Substitutions in a Minibinder Directed at an SseB N-Terminal Domain Protein

The target was the SseB protein N-terminal domain-containing protein from Janthinobacterium.

Target sequence: MTATPVLTPLKSAFQQSRAENNIELILPELLAAQLHVVIGGQSEQIDLFLVPSPNPERRCVTVAEDPAFLAGIAFPNIPVTGAQLLASIPAEIEVVILHGDGANYLTREQLAWFRRMLAPAA

Starting binder sequence: SDERERRRARLEELMREAEEAMLAKYERLRRRGGDDEDIAGLVYRFISVAAVAREAGDPEPLEALIEWLRA

Here is the predicted structure of the unmutated complex.
């Protein structure tokens, strides 16, 4: 593993969000980010590999902006945009983003809020 | 057959135990004031061991992971 963790716009948005207590800062950078999603199968269908969430009884999918942060994991990964991720994962599934030197976590409630912000206005 | 079915059942049982141990580890990290670096390491190790165990059909990596999580 040779990747050095860097402060990406997405990682920076998480830091600002915590400093300002404002999750809205995350959404533009999340939508634009390319995320490599850990999948659990060698089957012809792509199955998400899920791990326990810090919130009991919930599950997470694991992603990273740089596939190098997943290099020691034998499970495959596929690239999607953050927008594609939000549209495609089940509503109850949470997200862990690995940055190499830490992680950020999006709860079910935060993801639901992001999806509502993206819905067309009537 | 039956041997393959028993092996699969054992791996599933160990995965459930590992998940329970992981949840307990999350709680210990939270009480200690653990940060996102600690969570990242935990997630990375869990997934990497699960991948090895599934690929090899081998319970030993999961047994070792459970011990590590419970320490």
């Amino acid at each position: 593993m040779t990747a050095t963790p860097v402060l990406t716009p997405l990682k920076s948005a998480f830091q600002q969000s915590r400093a300002e207590n404002n999750i809205e800062l995350i959404l533009p950078e999340l939508l634009a980010a390319q995320l490599h999603v850990v999948i659990g199968g060698q089957s012809e269908q792509i199955d998400l590999f899920l791990v326990p969430s810090p919130n009991p009884e919930r599950r997470c999918v694991t992603v990273a902006e740089d596939p190098a942060f997943l290099a020691g994991i034998a499970f495959p990964n596929i690239p999607v945009t953050g927008a594609q991720l939000l549209a495609s994962i089940p509503a109850e599934i949470e997200v862990v983003i690995l940055h190499g030197d830490g992680a950020n976590y999006l709860t079910r409630e935060q993801l639901a809020w992001f999806r509502r912000m993206l819905a067309p206005a009537a | 057959s039956d041997e393959r079915e028993r092996r699969r059942a054992r791996l599933e049982e160990l995965m459930r135990e590992a998940e329970e141990a992981m949840l307990a580890k999350y709680e210990r990290l939270r009480r200690r004031g653990g940060d996102d670096e600690d969570i990242a390491g935990l997630v990375y190790r869990f997934i990497s061991v699960a991948a090895v165990a599934r690929e090899a059909g081998d319970p030993e990596p999961l047994e070792a992971l459970i011990e590590w999580l419970r320490a």

All structures and binding effects described here were computed, and would need confirming by experiment.

The first mutant carried tryptophan in place of Leu23 and glutamine in place of Glu37, and was predicted to bind worse than the starting design. Leu23, in the binder's first helix, had rested against target Pro52, while Glu37, in the second, had only grazed target Asp101 and Gly102. The mutant could not be placed reliably on the target, and neither substitution could be blamed individually. Both were dropped.

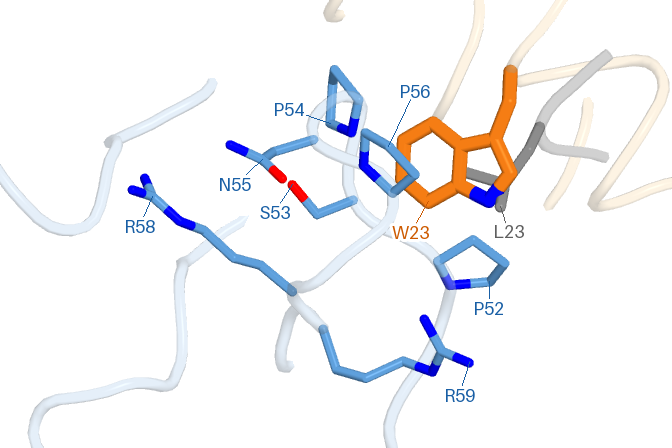
Tryptophan in place of Leu23 near target Pro52, Pro56 and Arg59, with the old side chain gray, the new one orange and target residues blue. Dashes in these pictures mark polar contacts in a single prediction; the description keeps to bonds found in a majority of the models.

With glycine in place of Asp36 and arginine in place of Ala64, predicted affinity improved. Asp36, in the second helix, had lain against target Ala103 and formed a backbone-to-backbone hydrogen bond with it. Glycine kept only the bond, which needs no side chain. Position 64, in the third helix, had no lasting target contact before or after, and binder Ala50 lost touch with target Phe75. These contacts did not explain the gain, but the pair was carried forward as the best design so far.

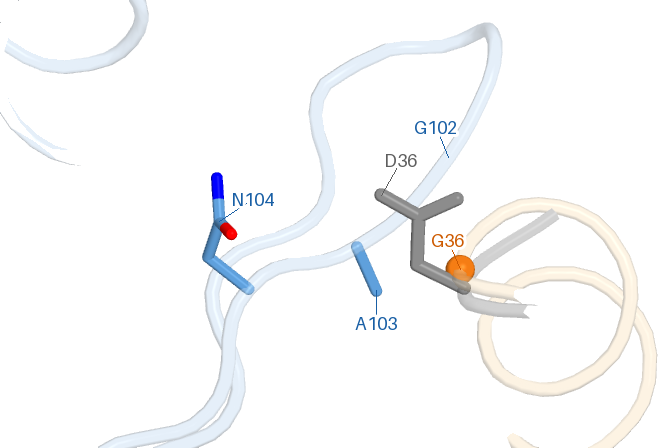
Glycine in place of Asp36, beside target Gly102, Ala103 and Asn104.

Glutamate in place of Ala40 greatly enhanced predicted affinity. The alanine, in the second helix, had touched only target Gly102 and Ala103. Glutamate also reached Leu98 and Gly100, and hydrogen-bonded to the backbone of the target loop from His99 through Gly102. A carboxylate can accept hydrogen bonds from several backbone NH groups at once, which probably suited it to this glycine-rich loop. Nearby, binder Ile39 gained contact with target Ala103. Glu40 was retained.

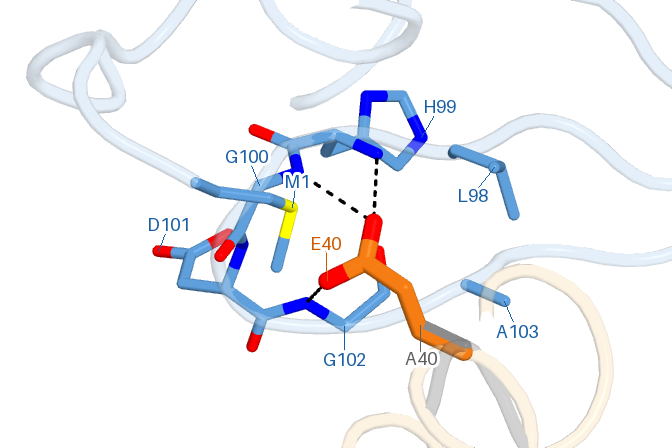
Glutamate in place of Ala40, with target residues Leu98 through Ala103.

When leucine was put in place of Glu37, the binder was expected to bind about as well as the best design so far. The glutamate had merely brushed the target from Asp101 to Ala103, and leucine made no persistent contact, suggesting that this side chain contributed little. The backbone bond between binder Gly36 and target Ala103 disappeared without evident cost. Glu37 stayed.

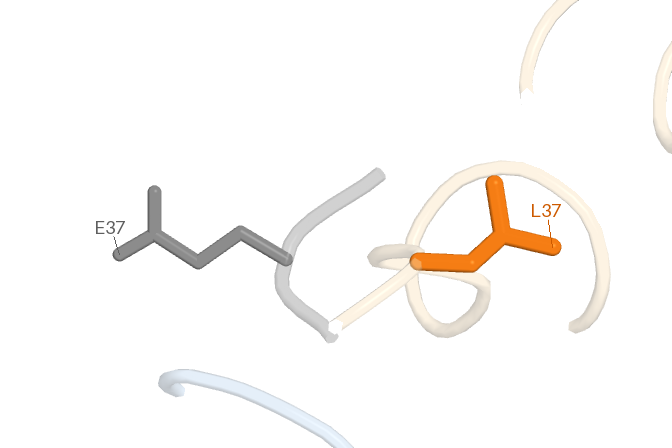
Leucine in place of Glu37, with the old binder laid onto the new pose and no target residue near enough to draw.

For leucine in place of Glu40, predicted affinity was severely compromised, and no dependable binding pose emerged. Leucine's hydrocarbon side chain cannot accept hydrogen bonds, so it presumably left the target backbone from His99 to Gly102 without the partner that glutamate had supplied. The substitution was discarded.

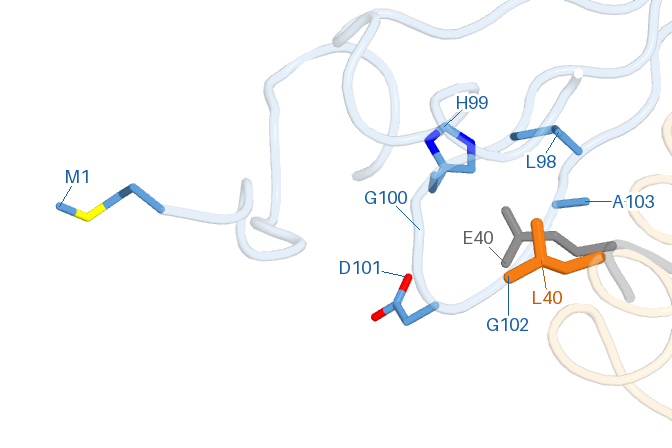
Leucine in place of Glu40, with target residues Leu98 through Ala103.

Tryptophan in place of Phe46 reduced modelled affinity. From the second helix, phenylalanine had packed against target Phe49, Val51 and Pro52, whereas tryptophan kept only Val51 and Pro52. Binder Ala51 and Glu55 gained contacts with target Phe49 and Phe75, respectively, but Leu23 left target Pro52 and Arg30 lost its hydrogen bond to the backbone of target Pro54. The larger ring may have eased the first helix away from the target. Phe46 was kept.

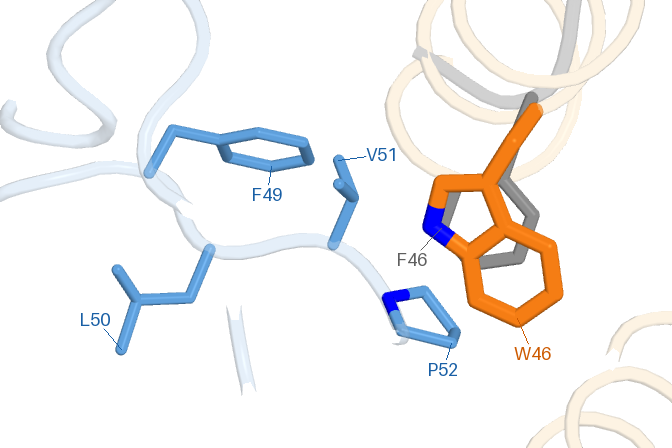
Tryptophan in place of Phe46, beside target Phe49, Val51 and Pro52.

With serine in place of Glu40, the binder was predicted to bind far worse. Serine touched only target Gly102 and made none of glutamate's hydrogen bonds to the loop. Polarity alone was apparently insufficient, since the short, uncharged side chain lacked both the reach and the carboxylate. Glu40 remained.

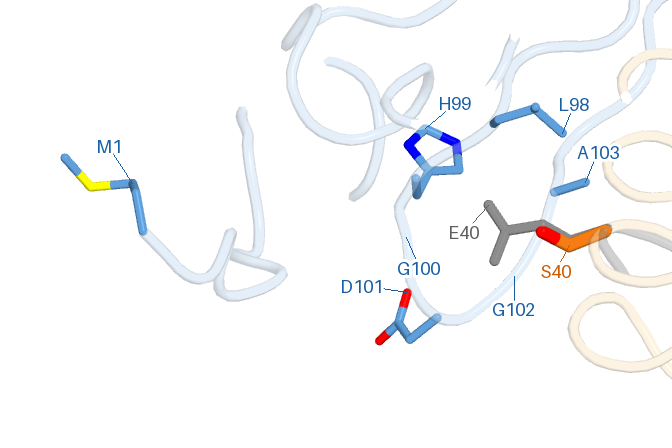
Serine in place of Glu40, with target residues Leu98 through Ala103.

Computed affinity improved for tryptophan in place of Leu23, now made as a single substitution. Where leucine had met only target Pro52, tryptophan also lay against Pro56, Glu57, Arg58 and Arg59, and formed hydrogen bonds to the backbone of Ser53 and Arg58. Binder Ile39 also gained target Pro54. The broad indole ring, with its NH donor, seemed well matched to this loop. The first mutant had contained the same tryptophan, but alongside Gln37 and without Gly36, Glu40 or Arg64, so its effect probably depended on context. This mutant became the best design so far.

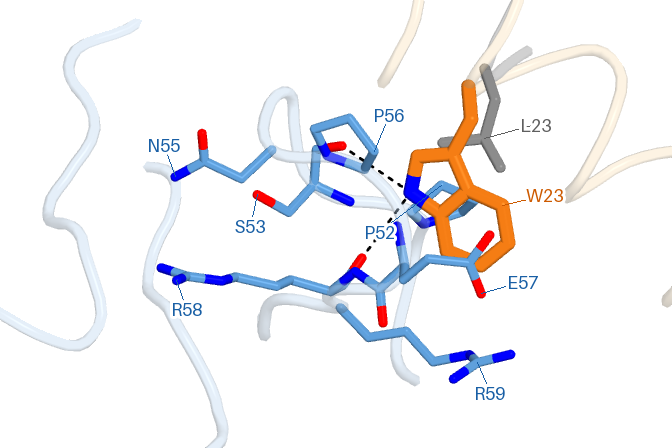
Tryptophan in place of Leu23, with target Pro52, Ser53 and Asn55 through Arg59.

Methionine in place of Glu40 sharply reduced predicted affinity and left the binder without a reliable pose. Methionine is long and flexible like glutamate, but its sulfur is a poor hydrogen bond acceptor. Reach alone evidently could not satisfy the target backbone from His99 to Gly102, and the substitution was dropped.

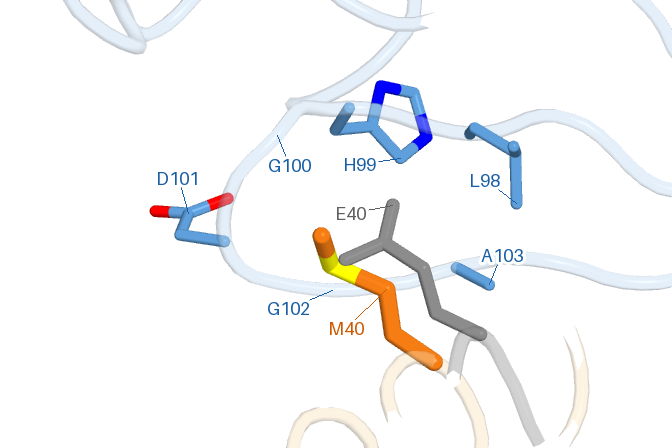
Methionine in place of Glu40, with target residues Leu98 through Ala103.

When alanine was put in place of Glu27, the binder was expected to bind much more weakly. Neither residue at this first-helix position made sustained contact with the target. However, binder Trp23 lost target Arg58 and Arg59, and binder Ile39 lost target Pro54. Glu27, one helical turn from the tryptophan, may have helped position it, although the contacts left the size of the loss unexplained. Glu27 was kept.

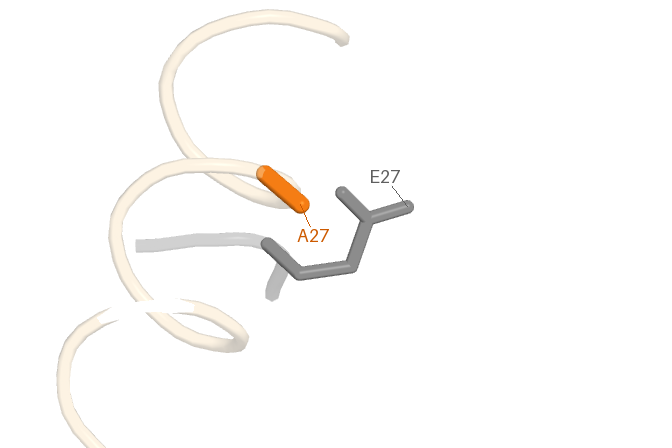
Alanine in place of Glu27, with no target residue near enough to draw.

For methionine in place of Glu40 together with asparagine in place of Ser48, predicted affinity was greatly compromised. Ser48, in the second helix, had only skimmed target Gly72 and Ile73. As with Met40 alone, no trustworthy pose was found, so losing the glutamate's hydrogen bonds could account for the result. Asparagine offered no rescue, and neither substitution was kept.

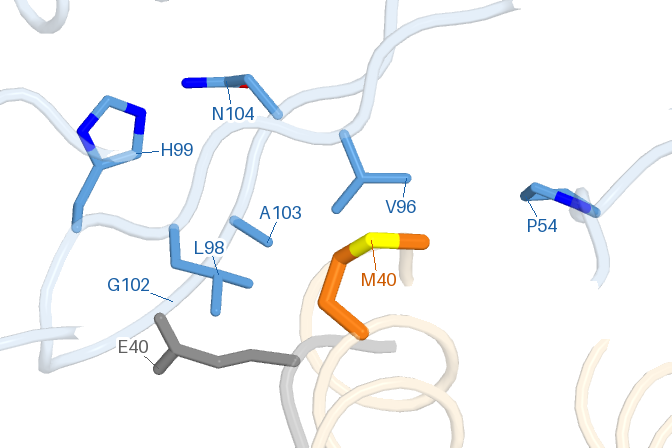
Methionine in place of Glu40 in the mutant with Asn48, near target Leu98, His99, Gly102 and Ala103.

Lysine in place of Gly36, combined with leucine in place of Phe46, markedly lowered computed affinity, and the binding pose became uncertain. Gly36 had been hydrogen-bonded to the backbone of target Ala103, and Phe46 had rested on target Val51 and Pro52. Lysine might have crowded the former site, or leucine might have underfilled the latter, but their effects could not be separated. Both were discarded.

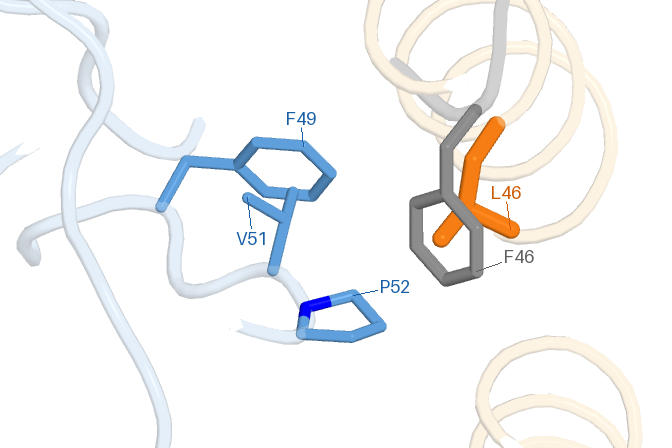
Leucine in place of Phe46, near target Phe49, Val51 and Pro52.

With arginine in place of both Glu20 and Glu67, the binder was predicted to bind about equally well. Glu20, in the first helix, had sat near the like charge of target Glu57. Arginine removed that pairing but formed no lasting contact, and position 67, in the third helix, stayed clear of the target. The repulsion had perhaps been weak, and both glutamates remained.

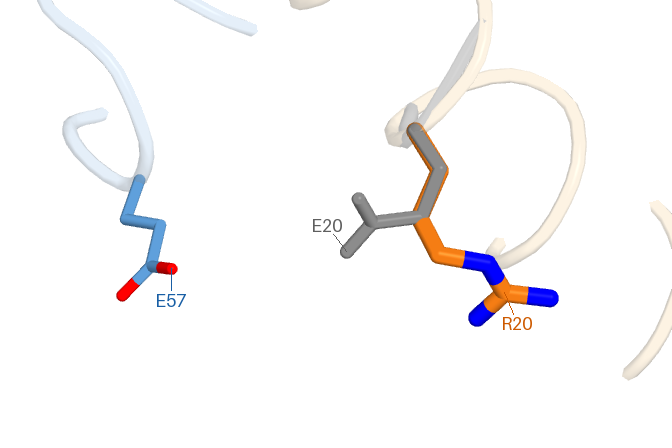
Arginine in place of Glu20, with target Glu57.

Modelled affinity fell steeply for tyrosine in place of Glu19 with methionine in place of Ala51, and no credible pose remained. Glu19, in the first helix, had touched target Pro52 and formed a salt bridge with target Arg59, which neutral tyrosine could not reproduce. Ala51, in the second, had fitted against target Ala74 and Phe75, where methionine may have been too large. Either could have been responsible, and both were dropped.

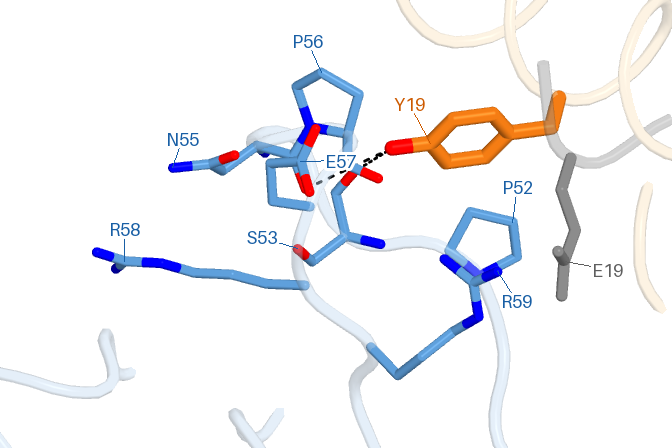
Tyrosine in place of Glu19, near target Pro52, Arg58 and Arg59.

Threonine in place of Tyr26 greatly reduced predicted affinity. From the first helix, tyrosine had covered target Pro52, Ser53 and Pro54 and hydrogen-bonded to the Pro52 backbone. The mutant had no dependable pose. Aromatic rings stack well on proline, and threonine, despite its hydroxyl, probably lacked the necessary surface and length. Tyr26 stayed.

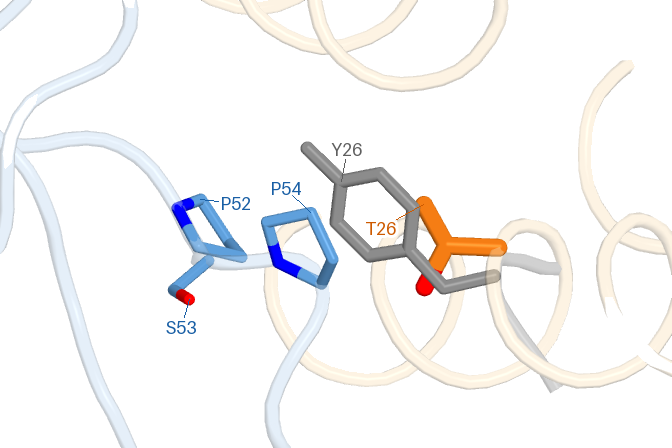
Threonine in place of Tyr26, with the mutant laid onto the earlier design's pose beside target Pro52, Ser53 and Pro54.

When threonine was put in place of Ile39, the binder was expected to bind far worse, and again could not be placed with confidence. Isoleucine, in the second helix, had spanned target Pro54 and Ala103, which belong to separate stretches of the chain. The smaller, more polar threonine presumably filled this nonpolar gap poorly. Ile39 was retained.

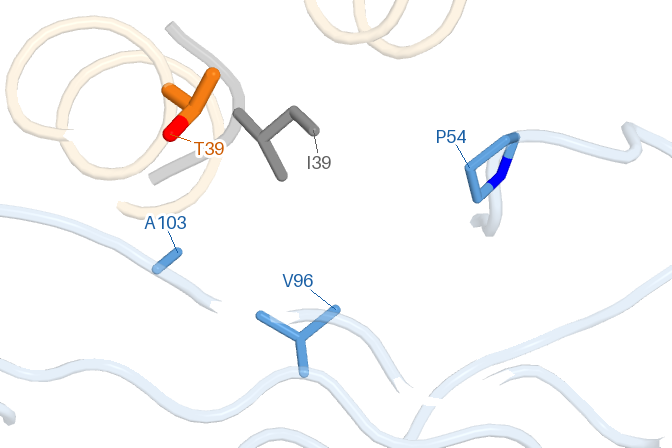
Threonine in place of Ile39, near target Pro54, Val96 and Ala103.

For alanine in place of the binder's Pro59, predicted affinity was essentially unaltered. Neither residue engaged the target from this third-helix position, consistent with the neutral result, and the proline was kept.

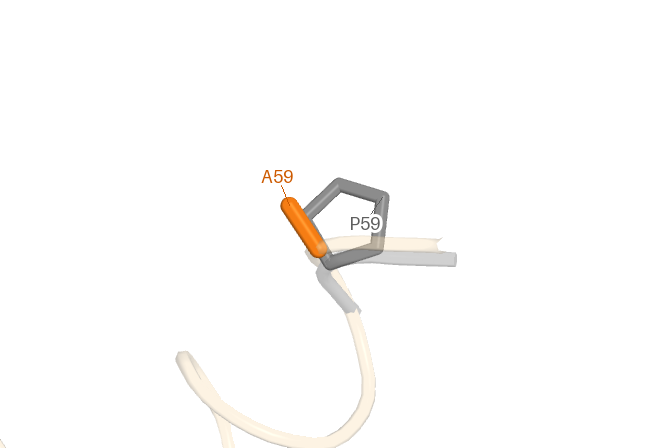
Alanine in place of Pro59, with no target residue near enough to draw.

The best design overall was the eighth mutant, which combined Trp23, Gly36, Glu40 and Arg64. Its interface was modelled with confidence, and it was predicted to bind far better than the starting design.

Final binder sequence: SDERERRRARLEELMREAEEAMWAKYERLRRRGGDGEDIEGLVYRFISVAAVAREAGDPEPLERLIEWLRA

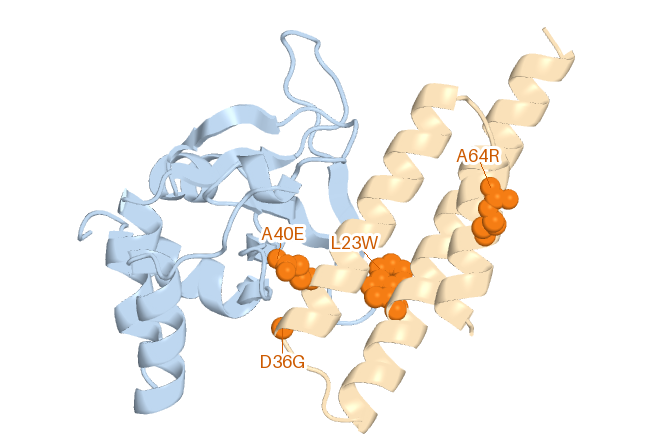
The whole final complex, with the target pale blue, the binder pale orange and side chains that differ from the start as orange spheres.

For this target, the predictions favored a binder that gripped two loops. The His99 to Gly102 loop called for glutamate at binder position 40, where alanine, serine, leucine and methionine all did much worse. The Pro52 to Arg59 stretch favored aromatic side chains, namely Tyr26 and, in the improved background, Trp23. Nonpolar Ile39 linked the two regions, and phenylalanine suited position 46 better than tryptophan. Binder Val43 and Ile47, on the target's strands, and Arg30 and Arg54, bonded to its backbone, also formed part of the interface but were never varied.

The predictions argued against threonine at binder positions 26 and 39, and against alanine at 27 despite its lack of direct contact. They supported keeping the Glu19 salt bridge and small residues at 36 and 51 more tentatively, since those positions were changed only in pairs. The substitutions tried at 20, 59 and 67, and leucine at 37, made little predicted difference.